# A helical minibinder against a SnoaL-like domain

## The starting design

The target is a SnoaL-like domain-containing protein, and the binder is an 89-residue minibinder. All structures here are computed, so every effect on binding is a prediction rather than a measurement.

Target sequence: MPTMPSRATTEVIHQFNKAFVDHDPDLLIGLVGTDCVMEAIQPAPEGERVEGGGACLAFWQALAEDHATQFEPEQIDIAGDRATIRWRYRFGAGETDYVRGVNLMRVADGVIVEALGYSKTPASEAVPLATTIGA

Starting design: GREALERLIEKAREYLRAYHPHSVDDEGRPATARGVFELRFWLTFAFSKEFDVNPLEVVRAYRRIHEEHGGKLSVEEIMRRILEEVEAQ

The predicted pose of the binder on its target:
């Protein structure tokens, strides 16, 4: 019997998700590596890149604090020190007021060291093809 | 300063109109749940980088302003009030 998966990837990822589900930014303290990097799903086309554990923590705490939105994990797949989090992020009460996406996570030594976010194109934000072709 | 804020306000308007049509009404107010979400998301990065403030304090300020004014403020008015709040810290 393994005696100690303390701070295993599974535990880190579930606590990370719980911070957003429960709007509890304090759950993120101690989960983020000093040299962590993340890439946000916005702004288009690249997404914002955030480097450094302090900066990543601050951004994630801001998201967790935000009661106007709701993080909804759909599926978590863990393979060694990597995880794929499929999620929905609801930002309003309308039927299509959400965006779906995925975080590609890497955990090392019990802390998050990389988180790369991607999303599907939300409803009513697509640039018409005629506009881009006409350019 | 003031020039930096005005530059960011114009960038926020351009972002919202370019990627989220109808997200801002004729009075410059965020007009949809998507617009509110996208503005807040954008402010977390852009505002924090430009003014070197903690993104958490930006979100908290936006929430207080939104609660106090019921979403009736323009993007410009929202951003000015956020700056005032975070500078008063």
């Amino acid at each position: 019997m393994p005696t100690m998966p303390s701070r295993a990837t599974t535990e880190v990822i579930h606590q990370f998700n719980k911070a957003f589900v429960d709007h509890d930014p304090d759950l993120l303290i101690g989960l983020v590596g000093t040299d962590c990097v993340m890439e946000a799903i916005q702004p288009a086309p690249e997404g914002e890149r955030v480097e450094g554990g302090g900066a990543c923590l601050a951004f994630w705490q801001a998201l967790a604090e935000d009661h106007a939105t709701q993080f909804e994990p759909e599926q978590i797949d863990i393979a060694g020190d990597r995880a794929t989090i499929r999620w929905r992020y609801r930002f309003g009460a309308g039927e299509t007021d959400y965006v779906r996406g995925v975080n590609l996570m890497r955990v090392a030594d019990g802390v998050i060291v990389e988180a790369l976010g991607y999303s599907k194109t939300p409803a009513s934000e697509a640039v018409p093809l005629a506009t881009t072709i006409g350019a | 300063g003031r020039e930096a804020l005005e530059r960011l306000i114009e960038k926020a308007r351009e972002y919202l109109r370019a990627y989220h049509p109808h997200s801002v009404d004729d009075e410059g107010r965020p007009a949809t749940a998507r617009g509110v979400f996208e503005l807040r998301f954008w402010l977390t990065f852009a505002f924090s980088k430009e003014f070197d403030v903690n993104p958490l304090e930006v979100v908290r300020a936006y929430r207080r302003i939104h609660e106090e004014h019921g979403g009736k403020l323009s993007v410009e008015e929202i951003m000015r009030r956020i700056l005032e709040e975070v500078e008063a810290q």

Binder helix 2 runs through the middle of the site. Its F37 lies against target T69, Y89 and F91, while F41, T44 and F45 gather around target F59. Its R40 and K49 form salt bridges with target D66 and E48. From helix 1, Y15 and Y19 reach the target's Q42–A44 loop. Helix 3 follows the target from A58 to E65, where binder R60 and R63 both pair with the glutamate.

Mutations always refer to the binder. Each trial is built on and compared with the template, the best design so far.

## Helix 2 and the preceding loop

Trial 1 introduces H20L/F41R, and the modelled interface improves greatly. In helix 2, F41 touched target A40, I41, Q42 and F59. The arginine instead lies along target Q42, L63 and Y89, forms a salt bridge with D66 and hydrogen-bonds to T69 and Y89. This pocket seems to suit a long chain with a polar, positive tip. In the loop, L20 reaches target E125, where histidine had no steady partner. Either mutation may contribute, and both enter the template.

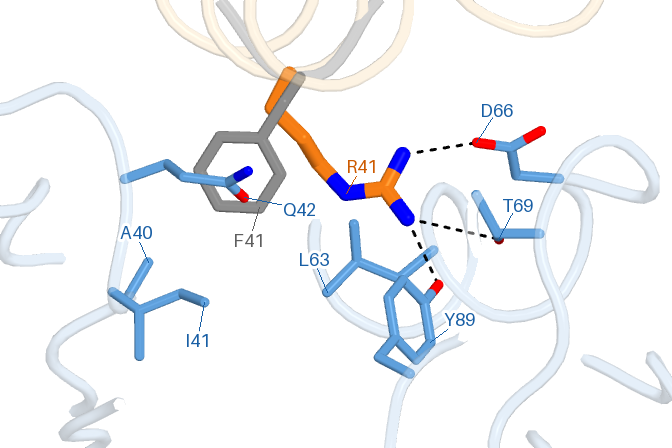
F41R near target Q42, L63, D66, T69 and Y89, with the old side chain gray, the new one orange and target residues blue. These views use one predicted model apiece and draw its polar contacts as dashes; the discussion ignores those that don't recur across predictions.

With A33K/E38F in trial 2, the modelled interface deteriorates. K33 keeps the alanine's contact with target F91 and adds a salt bridge to D97. F38 reaches target V99 and P122 but cannot make the glutamate's hydrogen bond to Q42, and binder Y15 loses hold of target A44. The lost hydrogen bonds may outweigh the additions, and the template stays.

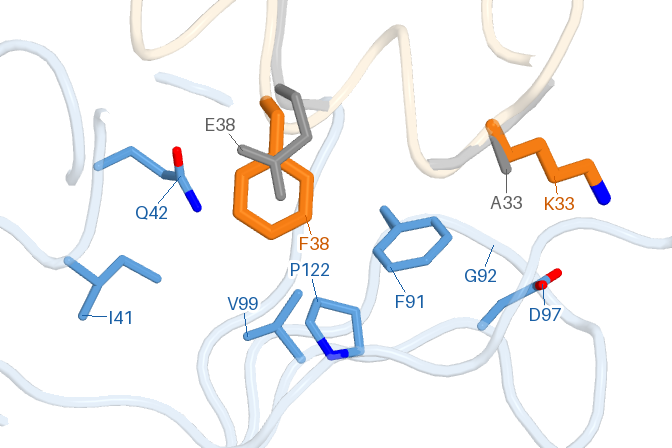
A33K/E38F among target Q42, F91, D97, V99 and P122.

## Helix 3 and the flanking contacts

Trial 3 tests Y15L/P55E, under which the modelled interface deteriorates. In helix 1, leucine still touches target P43 but gives up the tyrosine's contact and backbone hydrogen bond with A44. At the start of helix 3, glutamate adds target A62 to the proline's partners, A58 and F59, though it places a charge on a nonpolar patch. Binder R41 also loses its hydrogen bonds to target T69 and Y89. Neither mutation is kept.

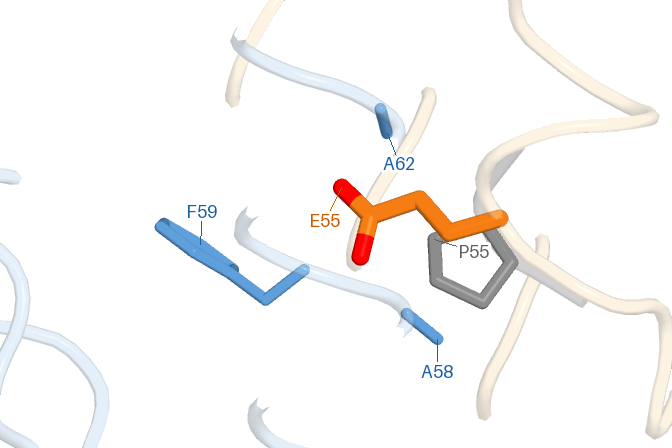
P55E beside target A58, F59 and A62.

The modelled interface also deteriorates with L20K/R63S in trial 4. K20 has no steady partner, even though the leucine touched an acidic residue, target E125. Serine in helix 3 is short and uncharged, so the arginine's salt bridge to target E65 disappears. Either loss could matter, and the template is unchanged.

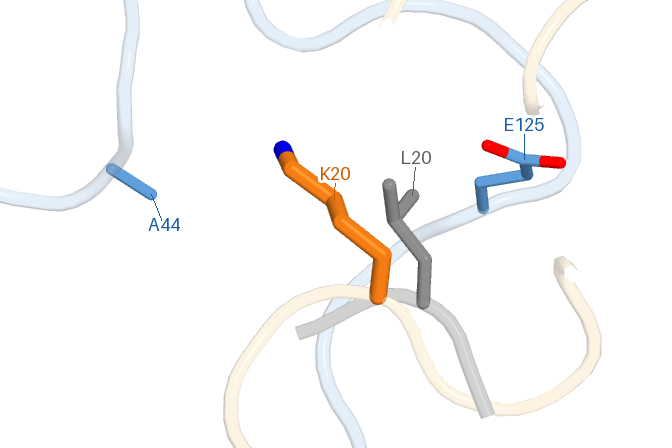
L20K with target A44 and E125.

Trial 5 makes P55G/R60M, and the modelled interface deteriorates sharply. The binder cannot be placed reliably, so no new contacts can be read. Glycine removes the rigid ring that rested on target A58 and F59, and methionine removes a charge paired with target E65. Both are plausible causes, and both are discarded.

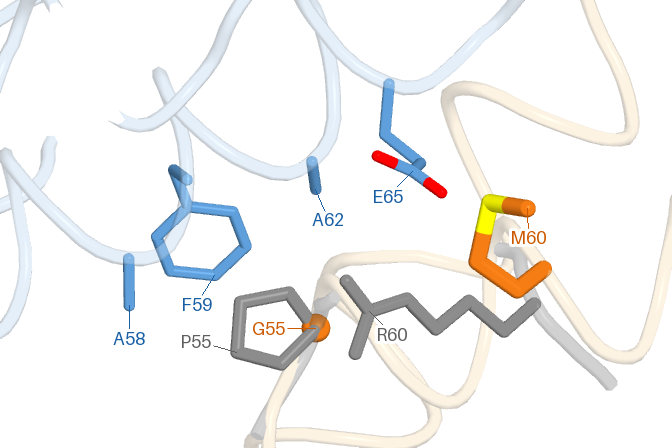
P55G/R60M laid onto the template's pose, near target A58, F59, A62 and E65.

## Around target D66, F59 and E48

R40E/F45Y, in trial 6, makes the modelled interface deteriorate greatly. The salt bridge from R40 to target D66 gives way to two neighbouring negative charges, and binder R41 loses target Y89. Y45 touches the same target residues as phenylalanine, A40, E48 and F59. Repulsion is therefore the likelier cause, though the hydroxyl is not tested alone. The template stands.

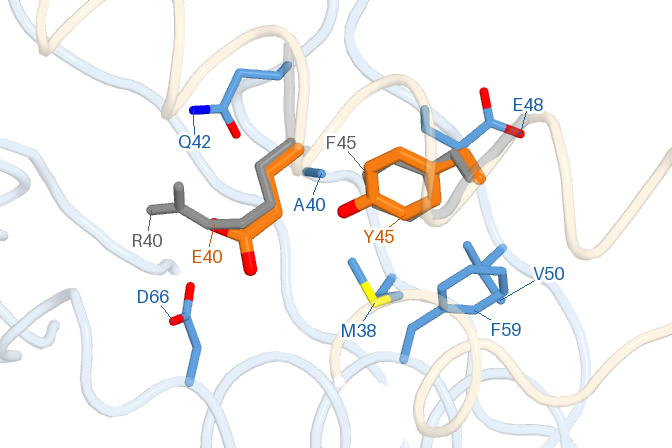
R40E/F45Y with target A40, E48, V50, F59 and D66.

In trial 7, P21Y/P55Y, the modelled interface deteriorates. The loop proline only grazed target E125, and Y21 finds no steady partner. Y55 extends the contact with target A58 and F59 to V50 and A55. However, binder R41 loses its salt bridge to target D66, and Y19 and L20 each lose a contact. The larger ring may disturb how the binder sits, and the pair is dropped.

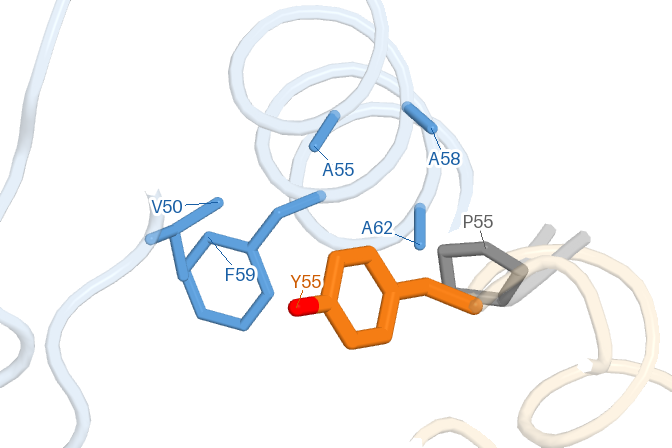
P55Y against target V50, A55, A58, F59 and A62.

Trial 8 brings Y19E/K49E, and the modelled interface deteriorates markedly. In helix 1, glutamate abandons the tyrosine's contacts with target A44 and P45, and neighbouring Y15 also leaves A44. In helix 2, E49 faces target E48 with a like charge where lysine made a salt bridge. Lost packing and repulsion probably both count, and neither mutation is retained.

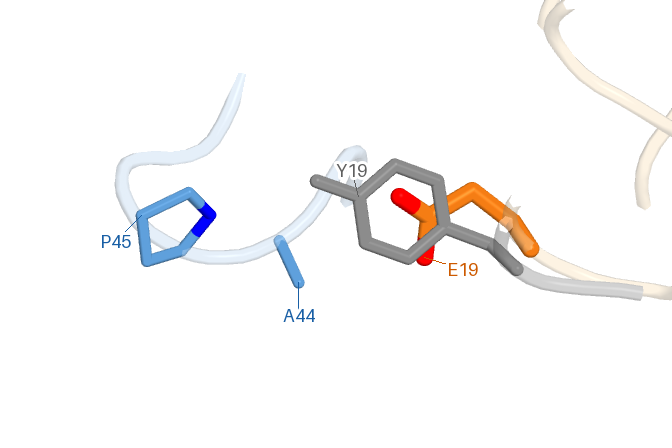
Y19E beside target A44 and P45.

For S23R/F45W in trial 9, the modelled interface improves. Tryptophan keeps target E48 and F59, trades A40 for V50 and hydrogen-bonds to E48. Its indole offers both a broad nonpolar face and an NH donor, which appears to suit this mixed surface. In the loop, R23 only brushes target A123 and S124, much as serine brushed E125. Elsewhere, binder L20 moves from target E125 to P122, and R63 gains a hydrogen bond to the backbone of target E65. Both mutations join the template.

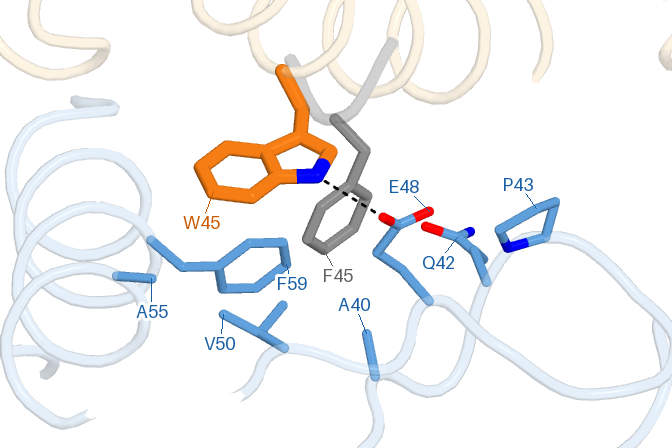
F45W among target Q42, P43, E48, V50 and F59.

Trial 10 combines E38F/W45F, and the modelled interface deteriorates steeply. Both new phenylalanines stay in touch with the target, but the hydrogen bonds from position 38 to target Q42 and from position 45 to target E48 are gone. The binder shifts, and a new salt bridge from R23 to target E125 evidently does not compensate. The template keeps E38 and W45.

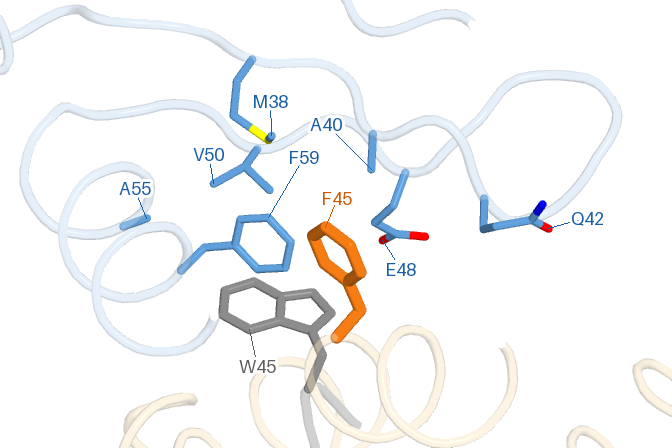
W45F with target A40, Q42, E48, V50 and F59.

Under V24F/W45F in trial 11, the modelled interface again deteriorates greatly. Loop position 24 has no steady target contact with either side chain. F45 touches target A40, E48, V50 and F59 but lacks the hydrogen bond to E48, and binder F37 loses target Y89. Two large setbacks sharing W45F suggest that the tryptophan matters, although V24F could act through the loop's shape. Both are set aside.

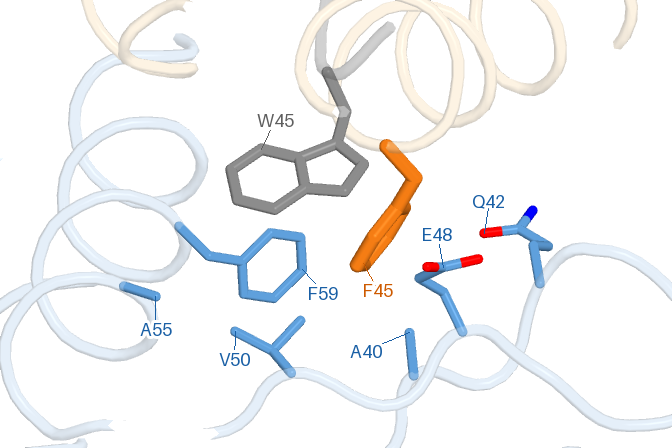
W45F near target E48, V50, A55 and F59.

## The target's Q42 loop and E48

Trial 12 tries Y15F/R23F, and the modelled interface deteriorates substantially. Without its hydroxyl, F15 retains target P43 but loses A44 and the backbone hydrogen bond, as leucine did. F23 settles against target P122, while binder L20 loses that residue and E38 loses its hydrogen bond to target Q42. The hydroxyl probably helps anchor helix 1, though F23 may share the blame. The template remains.

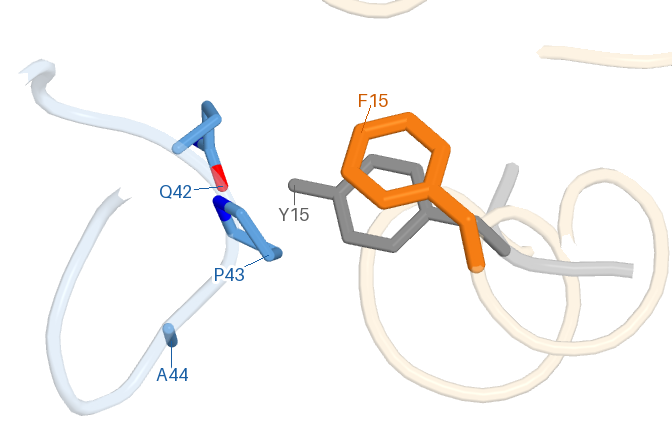
Y15F beside target Q42, P43 and A44.

The modelled interface deteriorates severely with E38A/K49Y in trial 13, and no dependable pose emerges. Alanine cannot supply the hydrogen bond to target Q42, nor tyrosine the salt bridge to target E48. Removing two polar anchors from helix 2 together may explain the result. Neither mutation goes forward.

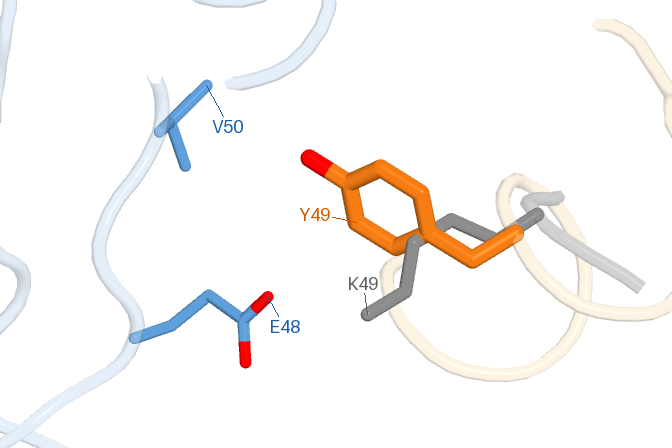
K49Y laid onto the template's pose, near target E48 and V50.

## The central pocket and the target's C-terminal stretch

Trial 14 pairs R41K/V59P, and the modelled interface deteriorates drastically, leaving the binder's placement uncertain. In this template R41 rests against target L63 and Y89, without its earlier polar bonds, and V59 touches target A62, E65 and D66. Lysine keeps the charge but lacks arginine's flat tip, while proline probably distorts helix 3. The pair is rejected, but says little about lysine alone.

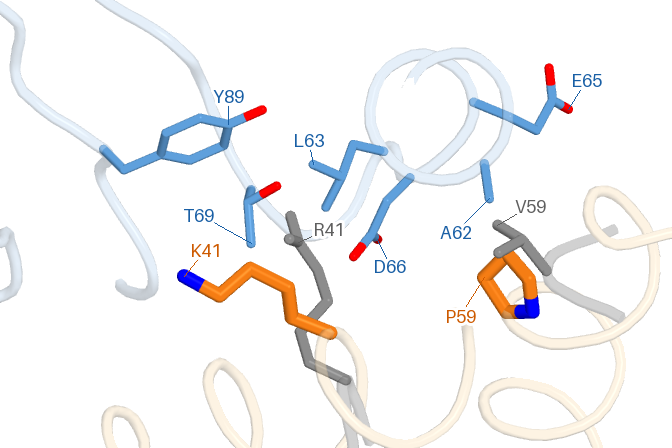
R41K/V59P with target A62, L63, E65, D66 and Y89.

With A33Y/R34S in trial 15, the modelled interface deteriorates greatly. Y33 trades target F91 for V127 and L129, adding a backbone-to-backbone hydrogen bond with V127. S34 keeps target F91 but loses the arginine's contact with P122, which binder L20 also loses. Contacts with the target's possibly flexible tail may be a poor exchange for these. The template is retained.

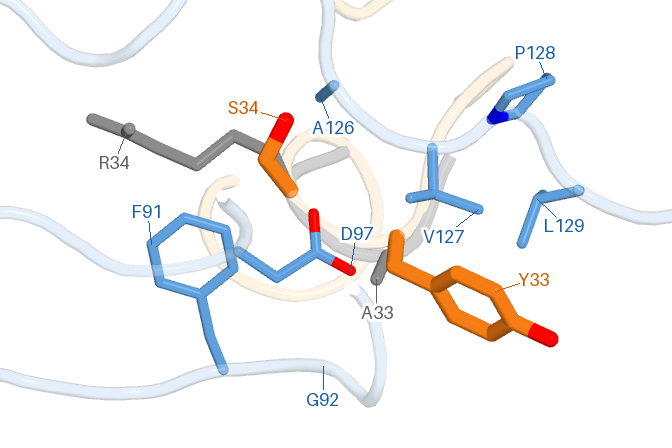
A33Y/R34S near target F91, V127 and L129.

R23L/K49M in trial 16 makes the modelled interface deteriorate sharply. Like arginine, L23 only skims the target, now at P122. Methionine loses the salt bridge to target E48 and finds no other partner. The hydrogen bonds from binder W45 to target E48 and from binder E38 to target Q42 vanish too. Lysine may help organize this edge of the interface, and neither mutation is adopted.

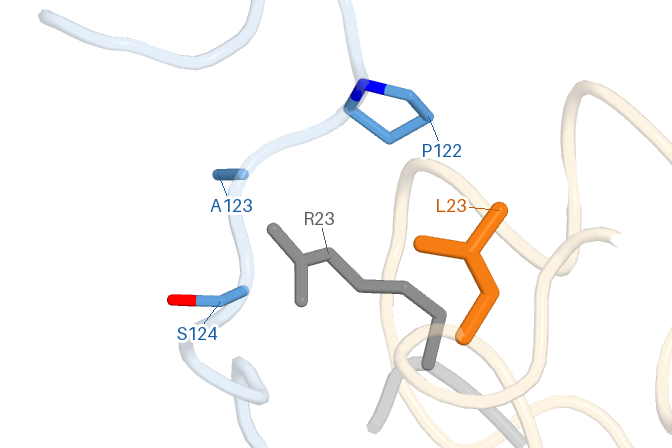
R23L beside target P122, A123 and S124.

Trial 17 makes H22V/R34I, and the modelled interface deteriorates. V22 loses the histidine's faint touch on target S124, I34 preserves contact with target F91 and P122, and binder R23 gains a salt bridge to target E125. These contacts do not explain the decline. The template stays.

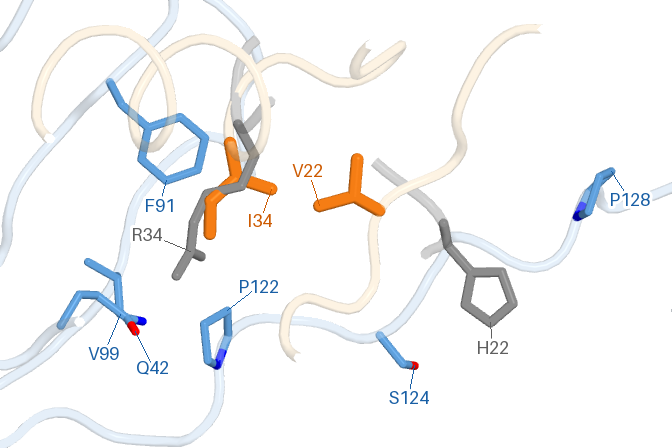
H22V/R34I with target F91, V99, P122 and S124.

## What this target wants

The best design is the trial 9 template, carrying H20L/S23R/F41R/F45W. Its modelled interface is confidently predicted and greatly improved over the start.

Final design: GREALERLIEKAREYLRAYLPHRVDDEGRPATARGVFELRRWLTWAFSKEFDVNPLEVVRAYRRIHEEHGGKLSVEEIMRRILEEVEAQ

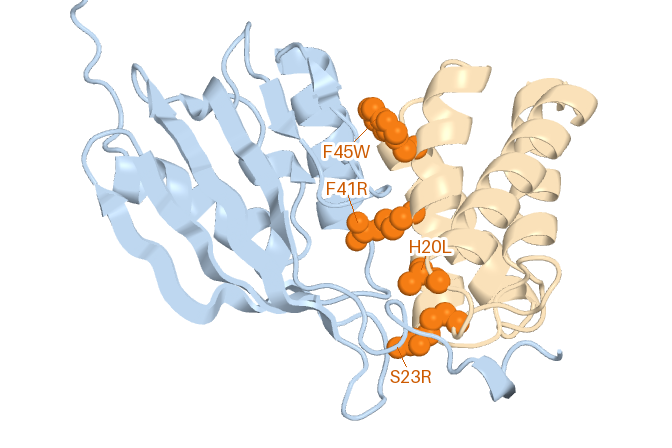
The final complex, with the target pale blue, the binder pale orange and side chains that differ from the start as orange spheres.

Because mutations came in pairs, individual preferences are inferences. The predictions favor a helix 2 that combines packing with polar bonds: aromatic F37 against target Y89 and F91, long R41 beside target L63 and Y89, and W45 covering target V50 and F59 while hydrogen-bonding to E48. Binder E38 supplies a hydrogen bond to target Q42, and the hydroxyl of Y15 reaches the backbone of target A44.

Around this core, they favor positive side chains facing the target's acids: R40 at D66, K49 at E48, and R60 and R63 at E65. Compact A33, P55 and V59 suit the close approaches, while Y19 covers target A44, and L20 and R34 meet target P122.

The predictions argue against placing acids opposite target D66 or E48, swapping hydrogen-bonding side chains for purely nonpolar ones, putting proline inside helix 3, and adding bulk for peripheral contacts at the expense of established ones.